# Remodelling a nanobody against a DUF2283 protein

The target is a small bacterial protein containing DUF2283, a domain of unknown function. Its binding site is a group of strands and adjoining loops, where acidic side chains lie among tyrosines and valines.

Target sequence: MKLNYYPETDSLYIDLSERPSVESREVSEGVVLDYDAQGNLVGIDIDNASKKVQLKELILSKLPGKVQTIAAWRIAT

Starting nanobody: EVQLVESGGGLVQAGGSLRLSCAASGFTVSNAKVTWYRQAPGKEREWVAAIYSPNLTIYADSVKGRFTISRDNSKNTVYLQMNSLKPEDTAVYYCNVRRWDENGELKMYWGQGTQVTVSS

Modelled complex:
Amino acid sequence: MKLNYYPETDSLYIDLSERPSVESREVSEGVVLDYDAQGNLVGIDIDNASKKVQLKELILSKLPGKVQTIAAWRIAT
Amino acid sequence: EVQLVESGGGLVQAGGSLRLSCAASGFTVSNAKVTWYRQAPGKEREWVAAIYSPNLTIYADSVKGRFTISRDNSKNTVYLQMNSLKPEDTAVYYCNVRRWDENGELKMYWGQGTQVTVSS
């Protein structure tokens, strides 16, 4: 699972699977779910993310498998 | 190589119409989310409209009912039809796509932008 924040647009893409998205549904203003051909969720696309999601805190609890930390969040203008 | 080229901007009177084009190369628009953003001088870039595969279109509240995003797969081009234009629509309009690169990163690509100026 990959969280991709794009400061330029204040958008967040949560990538849940490597399978391609073939259908999307808007579930609320600027929140879109991406599905594969089998109807499984593969992504979540959030516009204006800082107004909708707490971006400064991420807590992971009881996830299976490895946790790999990518280089620290760079606070840039 | 992913490239986006916007065109169709210009000077138009309030109440007028313009159609912007976002011509894509290096990927197929039929399989992509293509988004229009705009940026006025001294302001933050603003989300305007997006088209998702196959047919979902979504709009910012400020343009809903006036702007229509569409796709022509045969020309690999996304359009933004802008009707009932207002001076506050004055901005540089950019199209944008996110694509997986060779390293598995979901990279953001921009066009050069096209200027829209709406005179009162």

Numbering is sequential along each chain, without an antibody scheme. The nanobody initially met the target through its framework and all three binding loops, CDR1 to CDR3. Every structure and outcome here was computed, and none was measured.

## Isoleucine 58 to threonine

This CDR2 mutant scored above the starting design and was carried forward. Both side chains lay against target Glu26, while the binder's Trp47 gained contact with target Glu29 and Gly30. A smaller, polar residue may suit this acidic edge.

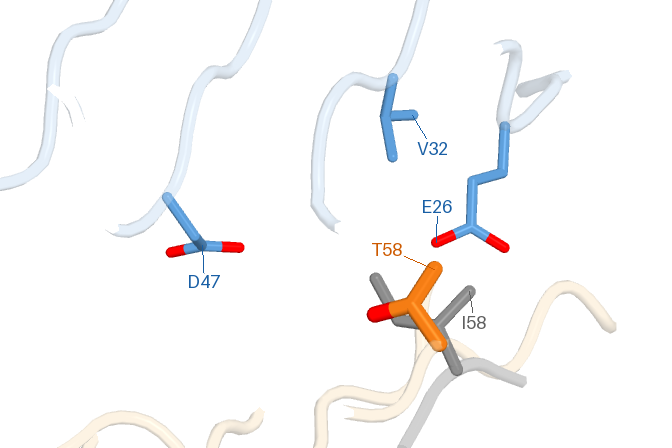
Isoleucine 58 to threonine near target Glu26, Val32 and Asp47, with the old side chain gray, the new one orange and target residues blue. Here and below, any dashes link polar atoms that lie close in one sampled model; only those that persist from model to model count as bonds in the text.

## Proline 54 to serine, tryptophan 100 to arginine, leucine 106 to phenylalanine

The mutant was a better predicted binder and became the best design so far. In CDR2, Ser54 hydrogen-bonded to target Ser24, which a proline side chain cannot do. In CDR3, Arg100 replaced tryptophan's contacts with target Tyr13 and Asp15 with a salt bridge to Asp15. Phe106 kept leucine's contact with target Tyr13 but lost its backbone hydrogen bond to Tyr6. Any of the three could have contributed.

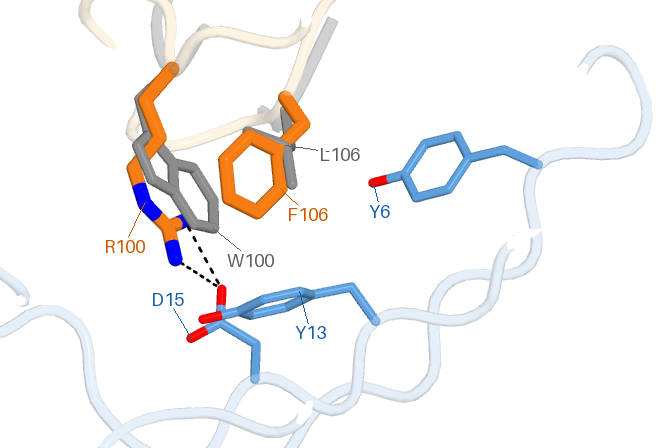
Leucine 106 to phenylalanine and tryptophan 100 to arginine, with target Tyr6, Tyr13 and Asp15.

## Serine 54 to tyrosine, arginine 98 to isoleucine

This pair scored below the best design so far. Tyr54 exchanged the hydrogen bond to target Ser24 for one to the Ser21 backbone. In CDR3, Ile98 touched target Tyr6 but gave up arginine's Tyr13 contact and Asp45 salt bridge, possibly a poor trade on an acidic surface.

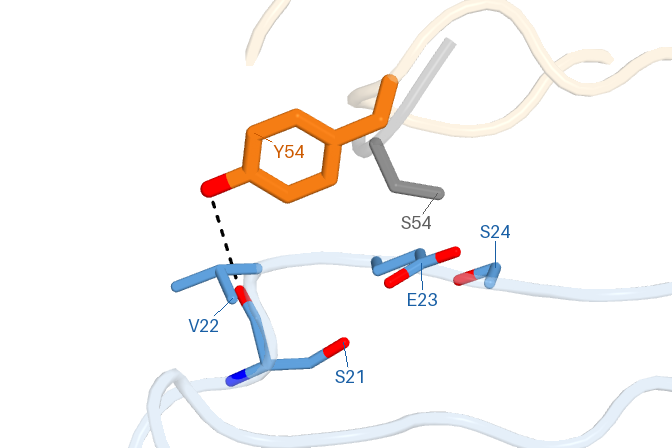
Serine 54 to tyrosine, with target Ser21, Val22, Glu23 and Ser24.

## Tyrosine 59 to threonine

The substitution was predicted to be tolerated, scoring about level, and was not kept. Both residues only grazed the target near Glu29, so this CDR2 position probably contributed little.

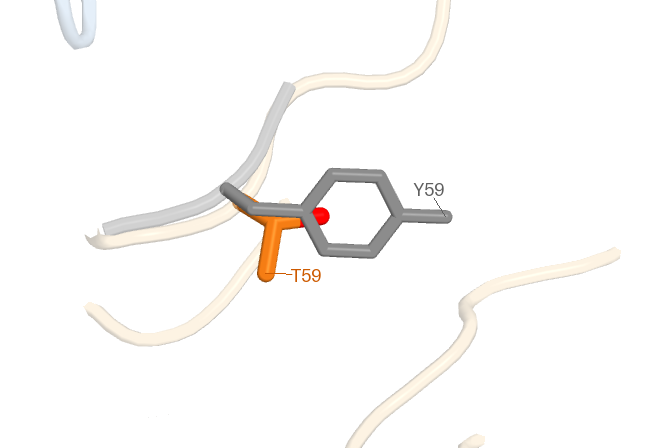
Tyrosine 59 to threonine, with no target residue close enough to draw.

## Leucine 56 to methionine, threonine 58 to isoleucine

These CDR2 substitutions gave a poorer predicted binder. Met56 lost leucine's contact with target Glu26, while Ile58 added one with Val32. The framework also lost hydrogen bonds to target Glu8 and Asp47. Restoring isoleucine undid an earlier gain, though methionine may have shared the cost.

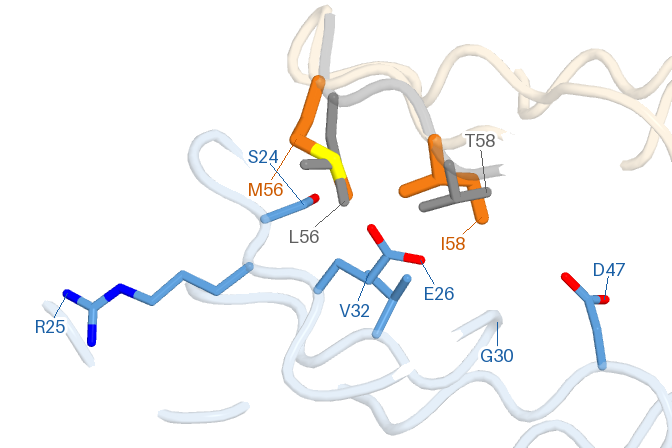
Leucine 56 to methionine and threonine 58 to isoleucine, with target Ser24, Arg25, Glu26 and Val32.

## Leucine 56 to isoleucine, asparagine 96 to histidine

Superior by the score, this mutant became the best design so far. Ile56 stayed against target Ser24, Arg25 and Val32 but left Glu26. In CDR3, His96 rested on target Thr9, which asparagine had only brushed. The ring may have filled a gap, although the two effects were not separated.

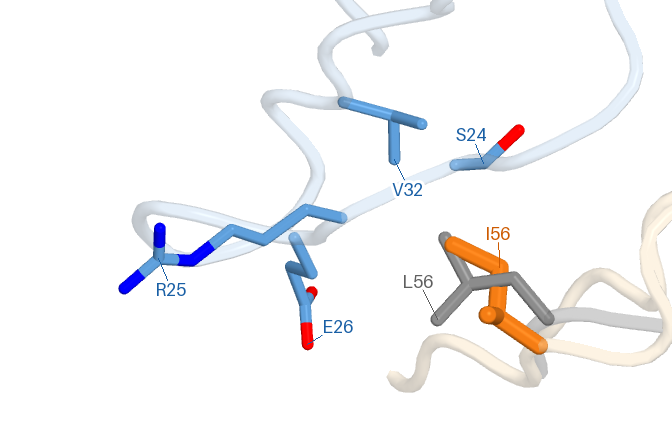
Leucine 56 to isoleucine, with target Ser24, Arg25, Glu26 and Val32.

## Serine 54 to alanine, phenylalanine 106 to leucine

The pair was predicted to be severely damaging. Ala54 still touched target Glu23 but had no hydroxyl to bond with Ser24. Leu106 retained contact with target Tyr13. The missing hydrogen bond was a plausible cause, but was not tested alone.

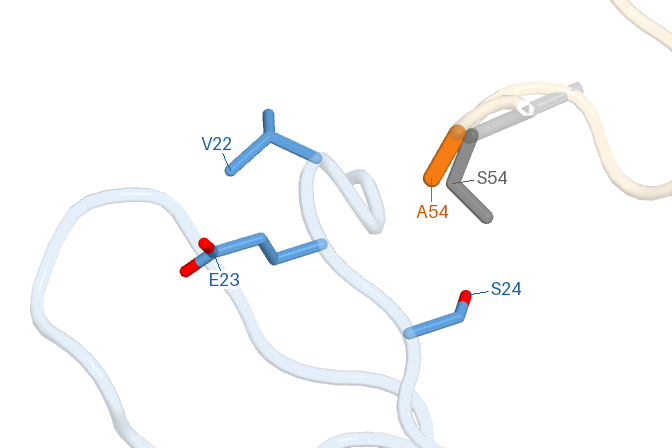
Serine 54 to alanine, with target Val22, Glu23 and Ser24.

## Arginine 98 to lysine, arginine 100 to leucine

This mutant scored far below the best design so far. Lys98 met target Tyr6 instead of Tyr13 and, despite its charge, lost the Asp45 salt bridge. Leu100 lost the bridge to target Asp15 and found no stable partner. Arginine's reach and broad charged tip may matter here.

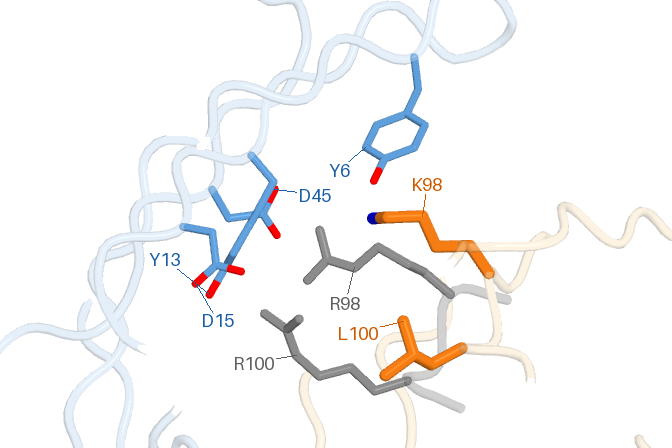
Arginine 98 to lysine and arginine 100 to leucine, with target Tyr6, Tyr13, Asp15 and Asp45.

## Tyrosine 52 to valine, threonine 57 to proline, methionine 108 to isoleucine

The result was a much poorer predicted binder. In CDR2, Val52 kept contact with target Val32 but lost tyrosine's hydrogen bond to Asp45. Pro57 lost a marginal contact and may have strained the loop, since the binder's Ile56 left target Arg25 and Val32. In CDR3, Ile108 touched target Tyr6 as methionine had.

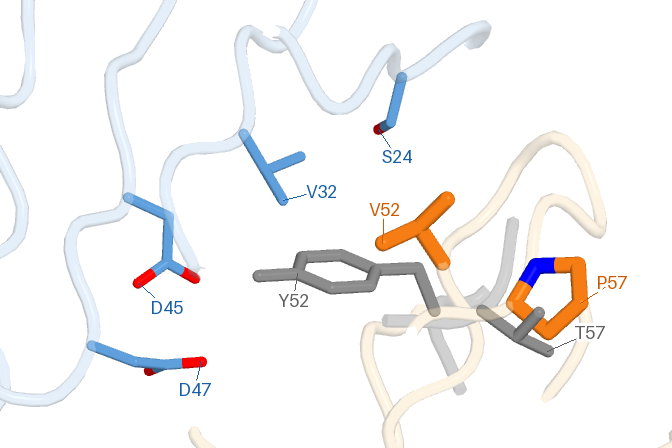
Tyrosine 52 to valine and threonine 57 to proline, with target Ser24, Val32, Asp45 and Asp47.

## Histidine 96 to serine

This single substitution was far inferior by the score. Serine made no lasting contact where histidine had met target Thr9, suggesting that the position needs enough bulk to reach that loop.

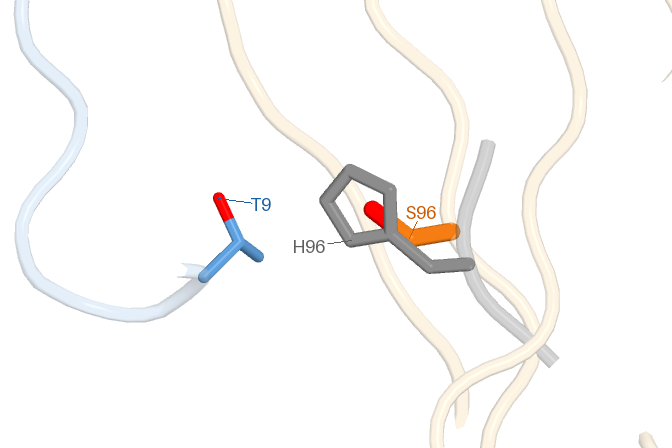
Histidine 96 to serine, with target Thr9.

## Arginine 100 to tyrosine

Tyrosine was predicted to be highly damaging here. It removed the salt bridge to target Asp15 without forming a stable replacement, and the binder's Arg98 moved from target Tyr13 to Tyr6. Made alone, this substitution supported a need for positive charge opposite the aspartate.

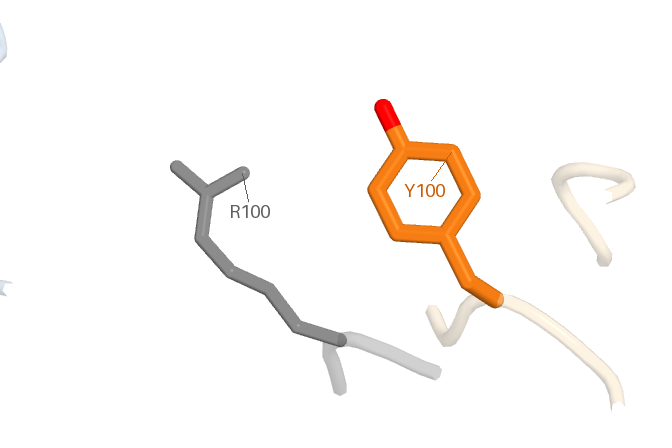
Arginine 100 to tyrosine, with the old binder laid onto the new pose and no target residue close enough to draw.

## Tyrosine 52 to glycine, phenylalanine 106 to arginine

The mutant scored far below the best design so far. Gly52 lost the contacts with target Val32 and Asp45, while Arg106 stayed against Tyr13 and added salt bridges to Asp34 and Asp45. The binder shifted, and its Lys33 lost a bridge to target Asp45. New charge pairs apparently could not offset the disruption.

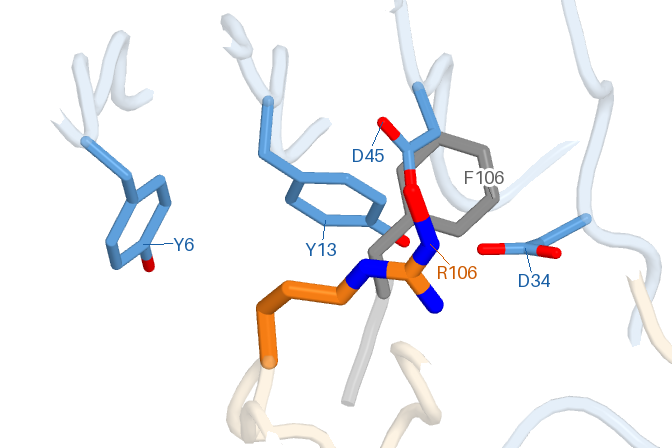
Phenylalanine 106 to arginine near target Tyr6, Tyr13, Asp34 and Asp45, with the old binder laid onto the new pose.

## Tyrosine 52 to arginine, threonine 58 to lysine

These substitutions gave a far poorer predicted binder. Tyr52 had met target Val32 and Asp45, and Thr58 had met Glu26. The mutant could not be placed reliably, so contacts could not explain the result.

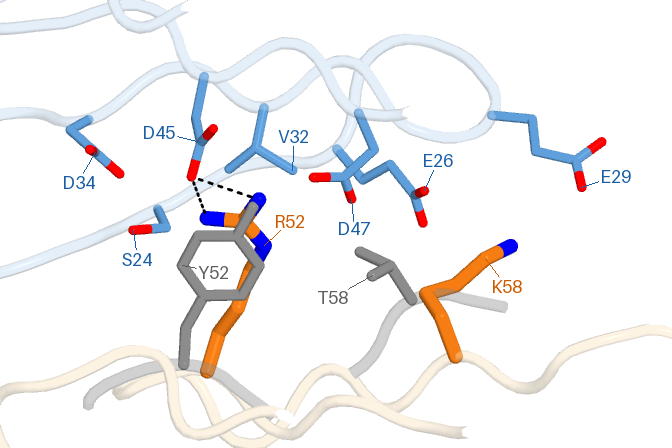
Tyrosine 52 to arginine and threonine 58 to lysine, with target Glu26, Val32, Asp45 and Asp47.

## Tyrosine 52 to arginine, phenylalanine 106 to leucine

This mutant was inferior by the score. Arg52 kept contact with target Val32 and formed salt bridges to Asp45 and Asp47, while Leu106 touched Tyr6 and Tyr13. The binder's Ile56, however, left target Val32. Aromatic shape at either substituted position may have mattered more than added charge.

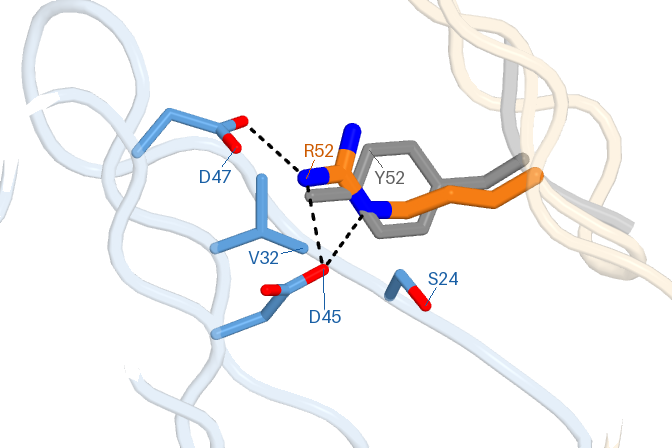
Tyrosine 52 to arginine, with target Ser24, Val32, Asp45 and Asp47.

## Histidine 96 to asparagine, arginine 100 to tryptophan, phenylalanine 106 to leucine

Restoring these three starting residues was predicted to be damaging. Asn96 only skimmed target Thr9, Trp100 lay against Tyr13 without the Asp15 salt bridge, and Leu106 touched Tyr6 and Tyr13. The loss was smaller than when Leu106 accompanied Ala54, hinting that the Ser54 hydroxyl mattered.

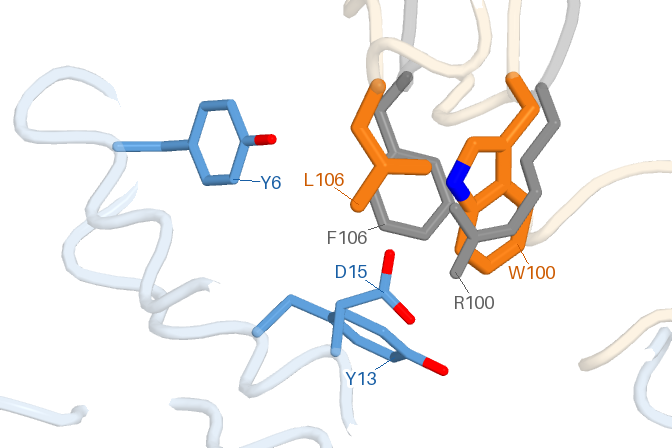
Phenylalanine 106 to leucine and arginine 100 to tryptophan, with target Tyr6, Tyr13 and Asp15.

## Threonine 57 to isoleucine, phenylalanine 106 to serine

The pair scored far below the best design so far. Position 57 remained marginal, but Ser106 lost contact with target Tyr13, and the binder's Arg98 lost both that contact and its bridge to target Asp45. Phenylalanine may have helped hold the arginine in place.

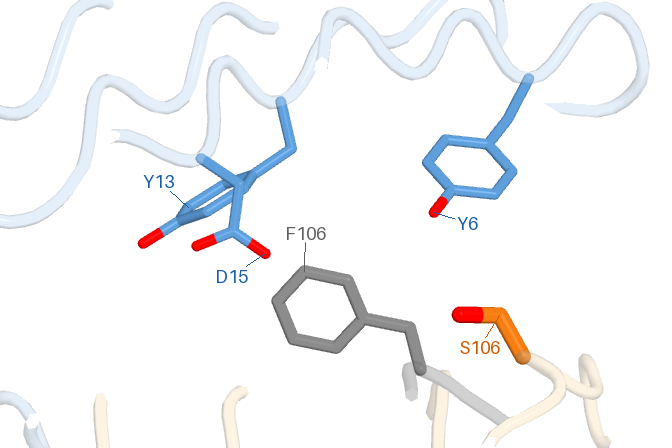
Phenylalanine 106 to serine, with target Tyr6, Tyr13 and Asp15.

## Threonine 58 to tyrosine, histidine 96 to asparagine, phenylalanine 106 to tyrosine

This combination was far inferior by the score. The old residues had touched target Glu26, Thr9 and Tyr13, respectively. No trustworthy arrangement emerged for the mutant, leaving the cause unresolved.

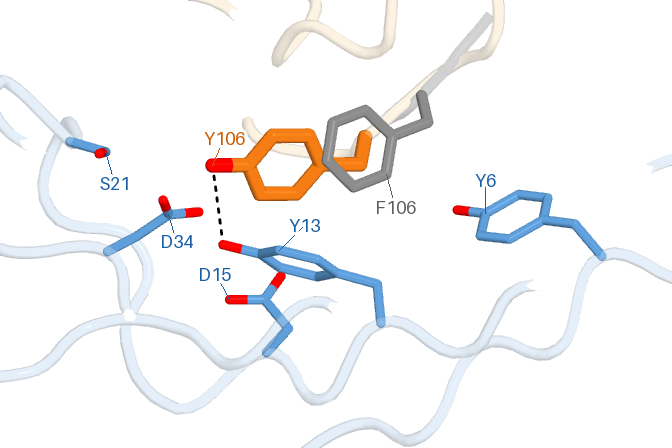
Phenylalanine 106 to tyrosine, with target Tyr6, Tyr13, Asp15 and Asp34.

## Isoleucine 56 to methionine

Methionine made a poorer predicted binder. It kept contact with target Ser24 and Val32 but exchanged Arg25 for Glu26. That small change did not clearly explain the loss, though a branched, less flexible side chain may fit this strand better.

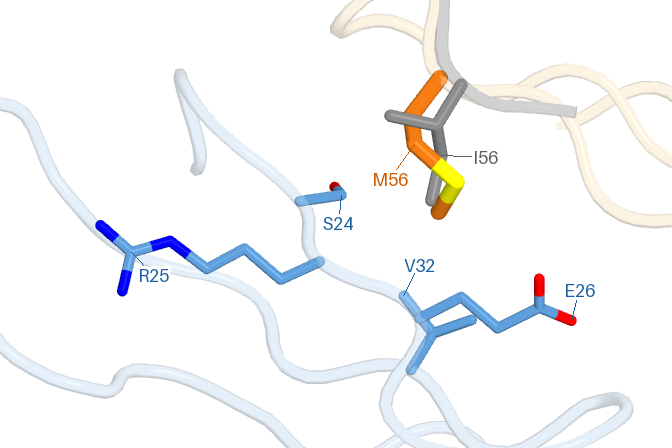
Isoleucine 56 to methionine, with target Ser24, Arg25, Glu26 and Val32.

## The final design

The best design overall came from the sixth mutant and carried Ser54, Ile56, Thr58, His96, Arg100 and Phe106. It was a far better predicted binder than the start, with a confidently modelled interface.

Final sequence: EVQLVESGGGLVQAGGSLRLSCAASGFTVSNAKVTWYRQAPGKEREWVAAIYSSNITTYADSVKGRFTISRDNSKNTVYLQMNSLKPEDTAVYYCHVRRRDENGEFKMYWGQGTQVTVSS

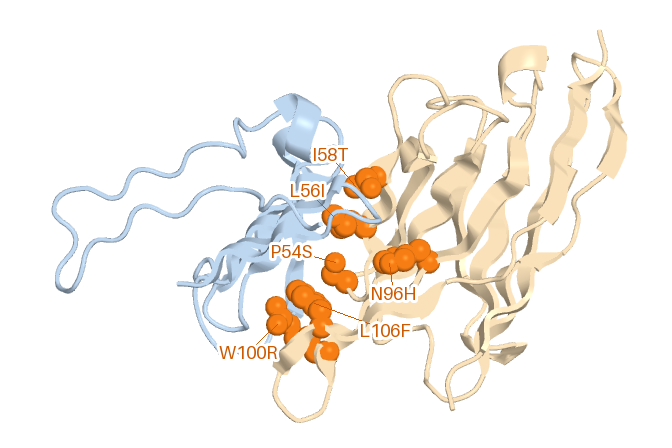
The whole final complex, with the target pale blue, the binder pale orange and side chains that differ from the start as orange spheres.

## What this target wants from a binder

The predictions favored well-placed positive charges: binder Arg100 opposite target Asp15, and Arg98 opposite Asp45. The binder's Lys33, never varied, paired with target Asp45 and Asp47, while its framework Trp47 and Trp110 met the loops around target Glu29 and Glu8.

In CDR2, they favored Tyr52 spanning target Val32 and Asp45, a small hydrogen-bonding Ser54 beside Ser24, a branched Ile56 against the strands, and a compact Thr58 beside Glu26. In CDR3, they favored His96 reaching target Thr9 and Phe106 against Tyr13. Support was most direct at binder positions 56, 58, 96 and 100, which were each varied alone.

The predictions argued against shrinking binder positions 52, 96 or 106, removing the Ser54 hydroxyl, or replacing either CDR3 arginine at the interface. Although the site is acidic, mutants with extra positive charge at binder positions 52, 58 or 106 all scored lower, always in company with another substitution.